# Side-chain edits in a nanobody against citrate lyase acyl carrier protein

The starting design is a 116-residue nanobody (VHH) that sits mainly against a helical face of its target, the citrate lyase acyl carrier protein from Spirochaetota. Nothing here has been measured: the structures and all effects on binding come from computation.

Target sequence: MEFIKSEAGSLESSDCLVSVEPSENFILEIVSTVDKQFHELIINDIKSTIEKFKNQHGISELPLKVKIEDRGALSFALKARVMTALSRSIKR

Starting nanobody: EVKLVESGGGLVQPGGSLRLSCAASGSIFNIALMGWYRQTPGKQRDLVADILSGGNTDYGDSVKGRFTISRDNTKNTVYLQMNSLKPEDTAVYYCYGIDEDGDEYWGQGTQVTVSS

Predicted complex (target, then binder):
């Protein structure tokens, strides 16, 4: 399975921008404007979405860098943007 | 299971307009993201536009300013108003959705042809 650069979302309030690019190893980078006490929840939402994507496509090692620039997205929005960017990264 | 059904495709002259609709039906109705992708033969599917249930939108660069996405959450329906259509907009347009669990759904596609 081949991958390409992709993006999803925006840097507007209550949204996030997810950027994906091919990489030798999996790299996850998260930058959020919300209080640190919510960062564990954000990280868990992102990781669970990435695992869902991997399981859906039978991928054990994800050769991607995933960057999330969060501006206070709710859980459903965060998950939707991450899944969208990952889905768009698949070369079809 | 969620089913996405597109309508509104067809043949139109350059500079014309079309409005696409996509309705989500089935046992689930909390669709976090709805939107549209398009594909021409031999090319990657490209984002046209999507919209979160909260109203935040994302547009492909080639359609910004010409296309407008909207949704009716009470009908689980997304609309794409396509204005100032160009031959380059000719493609199969697919409805796309992501539920709150992150599961993806695709419609079967509707053909839009922009030609003299």

Numbering runs sequentially along each chain and follows no antibody scheme. The nanobody's Ala32, Leu33, Leu52 and Ile98 cover the target helix bearing Phe76, Ala77, Ala80, Arg81, Met83 and Thr84. CDR2 also reaches the target's Gly9 and Asp15, CDR3 extends to Lys52 and Gln56, and the framework meets Arg88 and the C-terminal tail.

Each mutant is made from the running best, initially the starting design, and compared with it.

## L52I

The nanobody's Leu52, in CDR2, rests against the target's Ala77 and Arg81. Can its isomer isoleucine do the same job?

Result: The edit is predicted to weaken binding greatly. Ile52 only grazes those residues, along with the target's Ser14 and Asp15. Branching nearer the backbone probably gives it the wrong shape to lie against the helix.

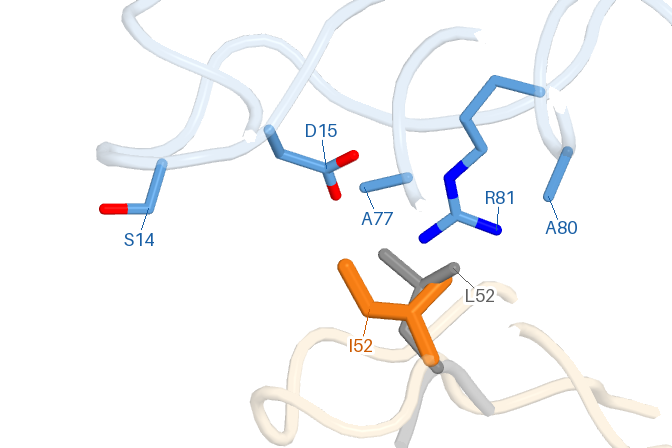
L52I near the target's Asp15, Ala77 and Arg81, with the old side chain gray, the new one orange and target residues blue. In every panel, a dashed line is a polar contact in that particular model; the text counts only contacts that most of the models share.

## L33N

Leu33, in the nanobody's CDR1, contacts the target's Ala80. What happens with polar asparagine, of similar size?

Result: The calculation strongly disfavors this mutant and finds no reliable binding arrangement. A likely reason is that the methyl group of Ala80 offers an amide no hydrogen bond to replace those it makes with water.

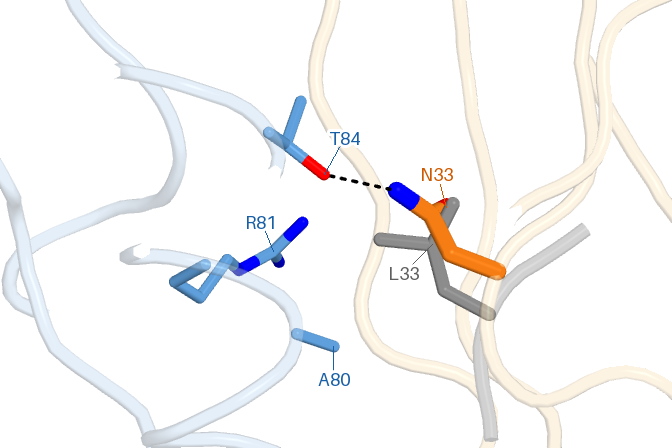
L33N with the target's Ala80, Arg81 and Thr84.

## D103E

In CDR3, Asp103 forms a salt bridge with the target's Lys52 and a hydrogen bond with Gln56. How does the same charge fare on a longer side chain?

Result: The predicted effect is negative. Glu103 keeps both interactions and adds packing against Lys52, so the contacts do not explain the decline.

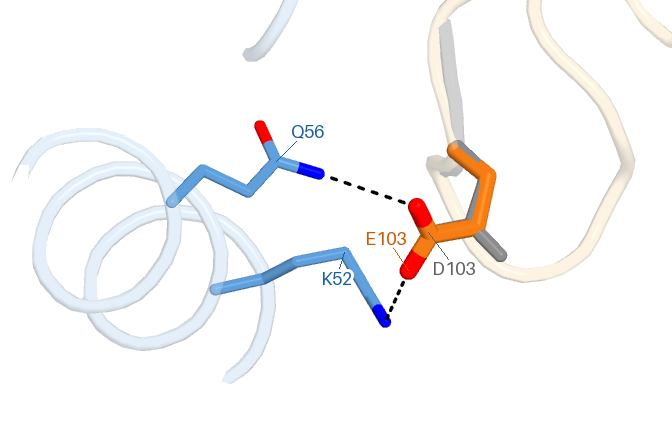
D103E beside the target's Lys52 and Gln56.

## D58E

Asp58, in CDR2, lies against the target's Gly9 and hydrogen-bonds to its backbone. What does the extra reach of glutamate do?

Result: This mutant is a poorer predicted binder. Glu58 keeps the hydrogen bond and forms salt bridges with the target's Arg81 and Arg88. Arg88 also gains polar links to the nanobody's Tyr37 and Asp50, but packing is lost between Tyr37 and Arg88 and between the nanobody's Gln44 and the target's Lys91. The new charge pairs may not repay that rearrangement.

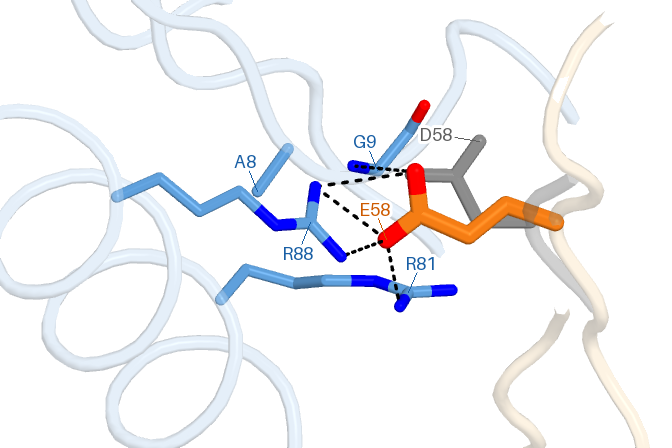
D58E with the target's Gly9, Arg81 and Arg88.

## D103G

Glycine removes the side chain through which Asp103 engages the target's Lys52 and Gln56. How does the loop respond?

Result: Binding is predicted to be much weaker. Gly103 hardly reaches either residue, although the nanobody's Tyr96 gains contact with the target's Thr84. Having no side chain here may leave CDR3 too flexible.

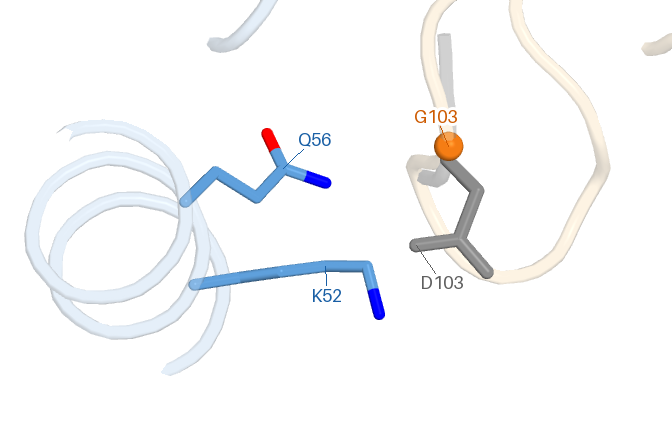
D103G near the target's Lys52 and Gln56.

## N56K

Asn56, in CDR2, sits against the target's Asp15. What follows from a long, positively charged lysine?

Result: The edit is predicted to improve binding, and N56K becomes the running best. Lys56 still lies against Asp15, now forms salt bridges with it and Glu12, and hydrogen-bonds to the target's Ser10. Matching this acidic patch probably drives the gain. Elsewhere, the nanobody's Gln39 and Arg45 meet the target's Arg92, while Asp58 lets go of Gly9 and Asp101 loses its backbone hydrogen bond to Lys52.

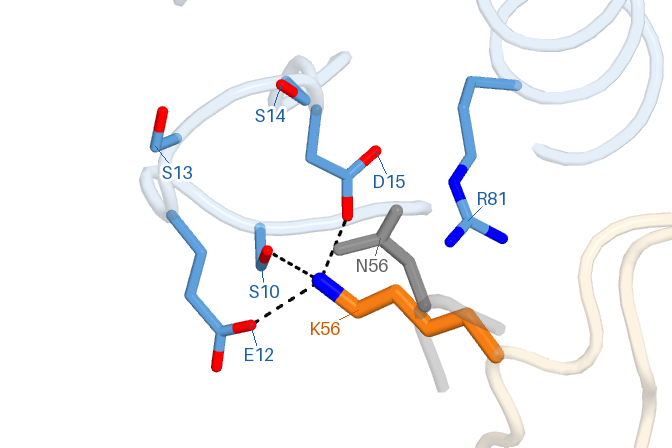
N56K with the target's Ser10, Glu12, Asp15 and Arg81.

## D103Y

In the running best, Asp103 lies against the target's Lys52 and forms a salt bridge with it. How does a neutral, aromatic tyrosine compare?

Result: The calculation favors it, making N56K/D103Y the running best. Tyr103 packs against the target's Lys52 and Gln56, whose methylene groups may suit a ring. The nanobody's Tyr37 and Asp50 also gain polar links to the target's Arg88, and Glu100 gains a backbone hydrogen bond to Lys79. The salt bridge at 103 appears dispensable.

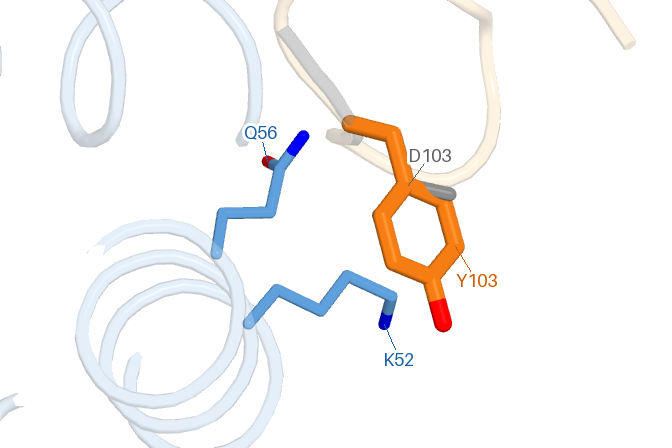
D103Y beside the target's Lys52 and Gln56.

## I98L

Ile98, in CDR3, covers the target's Ala80, Met83 and Thr84. Is leucine interchangeable with it?

Result: The predicted effect is strongly negative. Leu98 keeps Ala80 and Met83 but misses Thr84. The nanobody's Gly102 gains a backbone hydrogen bond to the target's Gln56, but the contacts of Ala32 with Phe76, Lys56 with Ser10 and Glu100 with Lys79 disappear. Isoleucine's shape may help seat all the loops on the target.

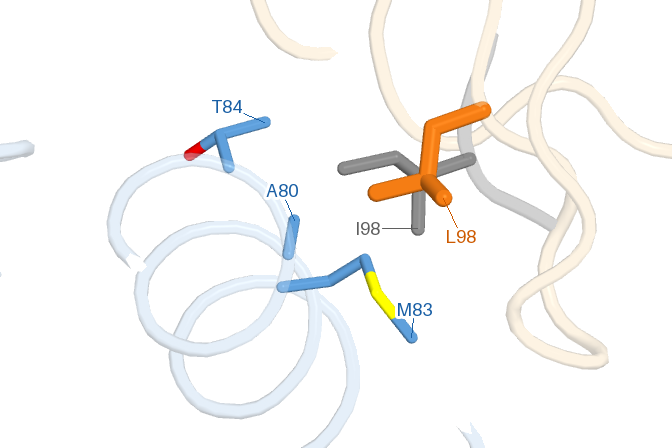
I98L with the target's Ala80, Met83 and Thr84.

## G102L

Gly102, in CDR3, makes only glancing contact with the target's Thr49, Lys52, Lys79 and Met83. What happens when leucine occupies this space?

Result: The edit is predicted to impair binding severely. Leu102 does pack against Thr49, Lys52 and Lys79, and gains a backbone hydrogen bond to the target's Gln56. However, the nanobody's Ala32 leaves Phe76, Tyr37 loses its hydrogen bond to Arg88, and Asp50 switches from Arg88 to Arg81. The bulk may shift the nanobody, or the loop may need a turn that glycine adopts more easily.

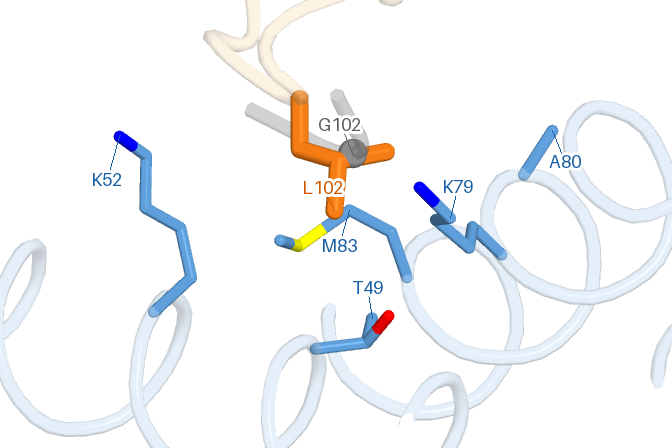
G102L among the target's Thr49, Lys52, Lys79 and Met83.

## K56N/E104W

Lys56, in CDR2, engages the target's Ser10, Glu12 and Asp15, with the like-charged Arg81 nearby. Glu104, in CDR3, hydrogen-bonds to the target's Gln56, His57 and Ser87 and rests on Met83. How does asparagine at 56 fare together with tryptophan at 104?

Result: This is a far poorer predicted binder, with no dependable placement on the target. It undoes a favored edit and also swaps a well-connected acid for a bulky ring, so the share due to E104W cannot be separated out.

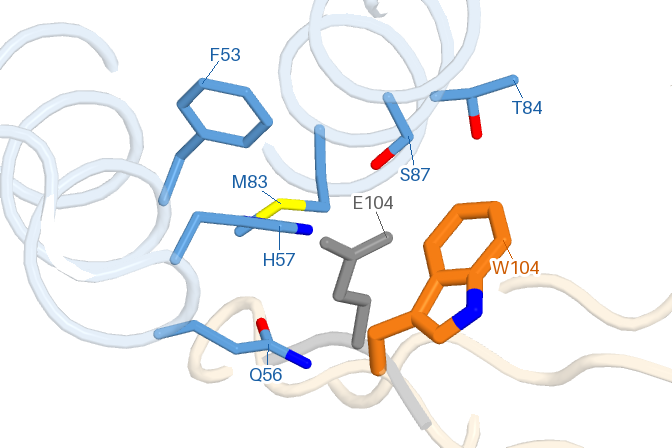
The E104W edit with the target's Gln56, His57, Met83 and Ser87.

## L52Y

Leu52 still lies against the target's Ala77 and Arg81. What does tyrosine do in this part of CDR2?

Result: Predicted binding weakens sharply, and the model settles on no convincing complex. Together with L52I, this suggests a snug site that suits leucine's particular size and branching.

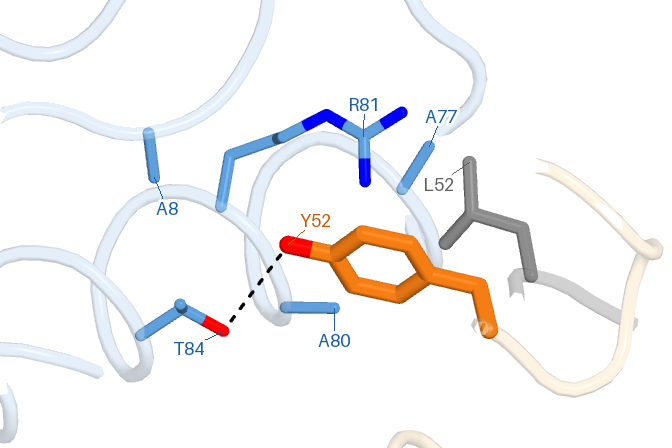
L52Y near the target's Ala77, Ala80 and Arg81.

## D101G

In the running best, Asp101 of CDR3 again makes a backbone hydrogen bond to the target's Lys52. Does its side chain matter?

Result: The calculation disfavors glycine here. The hydrogen bond survives, so the contacts give no explanation. Aspartate may steady the loop or contribute a general attraction to nearby target lysines.

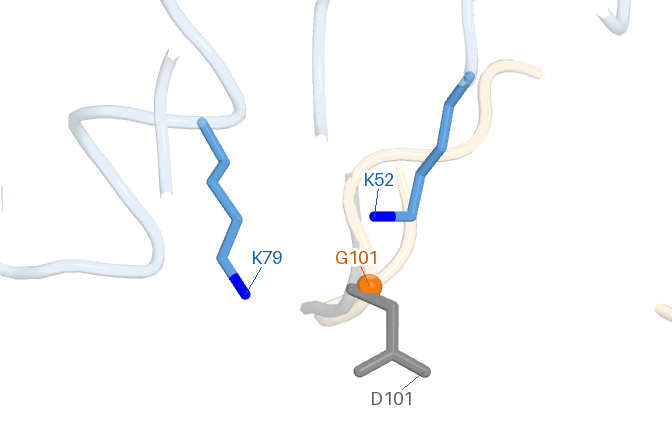
D101G with the target's Lys52 and Lys79.

## D58N

Asp58, in CDR2, now only brushes the target's Arg88. What is the effect of its uncharged counterpart, asparagine?

Result: The edit is predicted to impair binding greatly. Asn58 has no persistent target contact, and the nanobody's Tyr37 and Asp50 lose their polar links to Arg88. The charge may help position that arginine. Since glutamate is also disfavored, side-chain length seems to matter too.

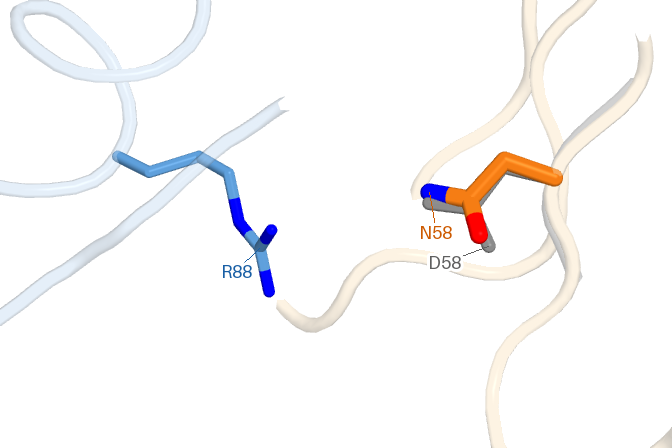
D58N near the target's Arg88.

## L33W

Leu33 of CDR1 remains against the target's Ala80. How does the much larger tryptophan fare?

Result: The predicted effect is large and negative, with no trustworthy bound structure. The ring probably cannot fit against the helix. With L33N, this points to a need for a nonpolar side chain of moderate size.

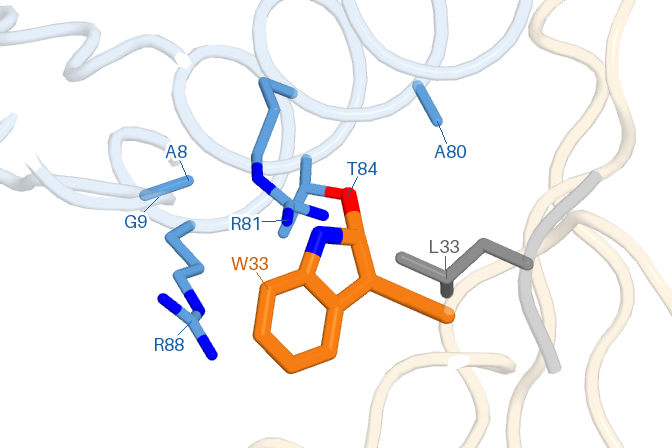
L33W with the target's Ala80, Arg81, Thr84 and Arg88.

## Y103T

Tyr103, in CDR3, leans on the target's Lys52 and Gln56. What changes with the smaller threonine?

Result: Predicted binding is about the same, and the running best keeps tyrosine. Thr103 scarcely reaches either residue, and the polar links of the nanobody's Tyr37 and Asp50 to Arg88 and of Lys56 to Ser10 are lost. Ring packing is therefore unlikely to be the whole reason D103Y is favored. The contacts do not explain why threonine holds up where glycine does not, though it restrains the backbone more.

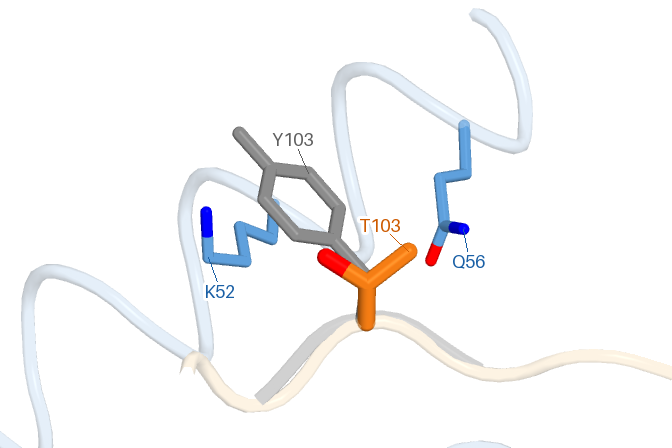
Y103T beside the target's Lys52 and Gln56.

## K56G

The nanobody's Lys56 reaches the target's Ser10, Glu12 and Asp15, close to Arg81. What happens to CDR2 with glycine there?

Result: The calculation strongly disfavors the mutant and cannot place it reliably. Losing the charge pairs probably outweighs any relief from repulsion by Arg81, and glycine may also loosen the loop.

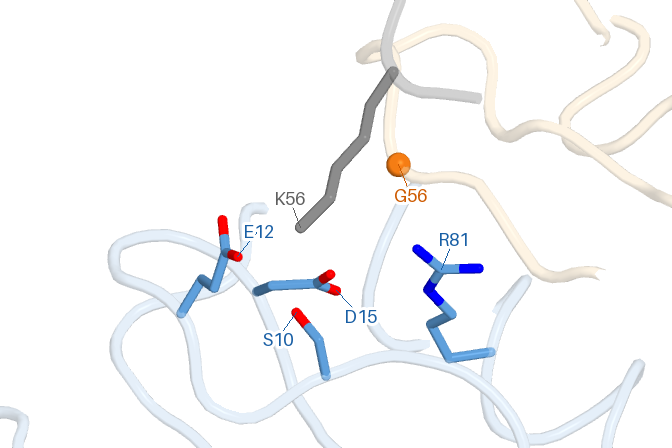
K56G with the target's Ser10, Glu12, Asp15 and Arg81.

## A32I/S53Y

Ala32, in CDR1, contacts the target's Phe76, which Ser53 in CDR2 only skims. What comes of enlarging both, to isoleucine and tyrosine?

Result: The pair is predicted to strengthen binding and joins the running best. Ile32 spans Phe76 and Ala80, Tyr53 settles against Phe76, and the nanobody's Tyr96 gains contact with the target's Ser87. Covering more of the phenyl ring is a plausible reason, but neither edit is tested alone, so the credit belongs to the pair.

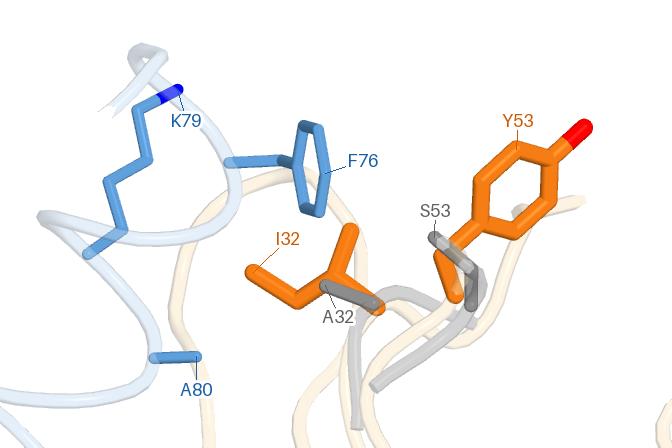
A32I/S53Y with the target's Phe76, Lys79 and Ala80.

## The best design

The best design overall is A32I/S53Y/N56K/D103Y. It is a far better predicted binder than the starting design, and its interface is modelled with confidence.

Final nanobody: EVKLVESGGGLVQPGGSLRLSCAASGSIFNIILMGWYRQTPGKQRDLVADILYGGKTDYGDSVKGRFTISRDNTKNTVYLQMNSLKPEDTAVYYCYGIDEDGYEYWGQGTQVTVSS

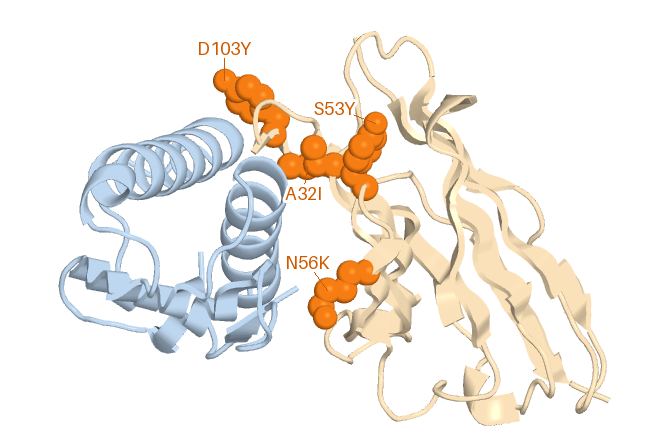
The final complex, with the target pale blue, the nanobody pale orange and the side chains that differ from the start as orange spheres.

## What this target wants from a binder

The predictions favor closely fitted nonpolar side chains along the target helix from Phe76 to Met83: Leu33 on Ala80, Leu52 on Ala77 and Arg81, and Ile98 on Ala80 and Met83. There appears to be room for more bulk around the target's Phe76, where Ile32 and Tyr53 are favored together.

Around this core, they favor lysine at nanobody position 56, facing the target's Glu12 and Asp15, and aspartate at 58, near the Arg88 held by the nanobody's Tyr37 and Asp50. In CDR3 they favor keeping Asp101 and Gly102, with neutral tyrosine or threonine at 103. The nanobody's Glu104 contacts the target's His57 and Ser87, and its Gln44 holds the C-terminal tail, though neither is tested alone.

The calculations argue against isomer swaps at 52 and 98, large rings at 33 and 52, a polar amide at 33, leucine at 102, and glycine at 56, 101 or 103. They also disfavor lengthening the acids at 58 and 103 or neutralizing the one at 58. Added salt bridges or packing can accompany weaker predicted binding, so each new contact needs weighing against what shifts elsewhere.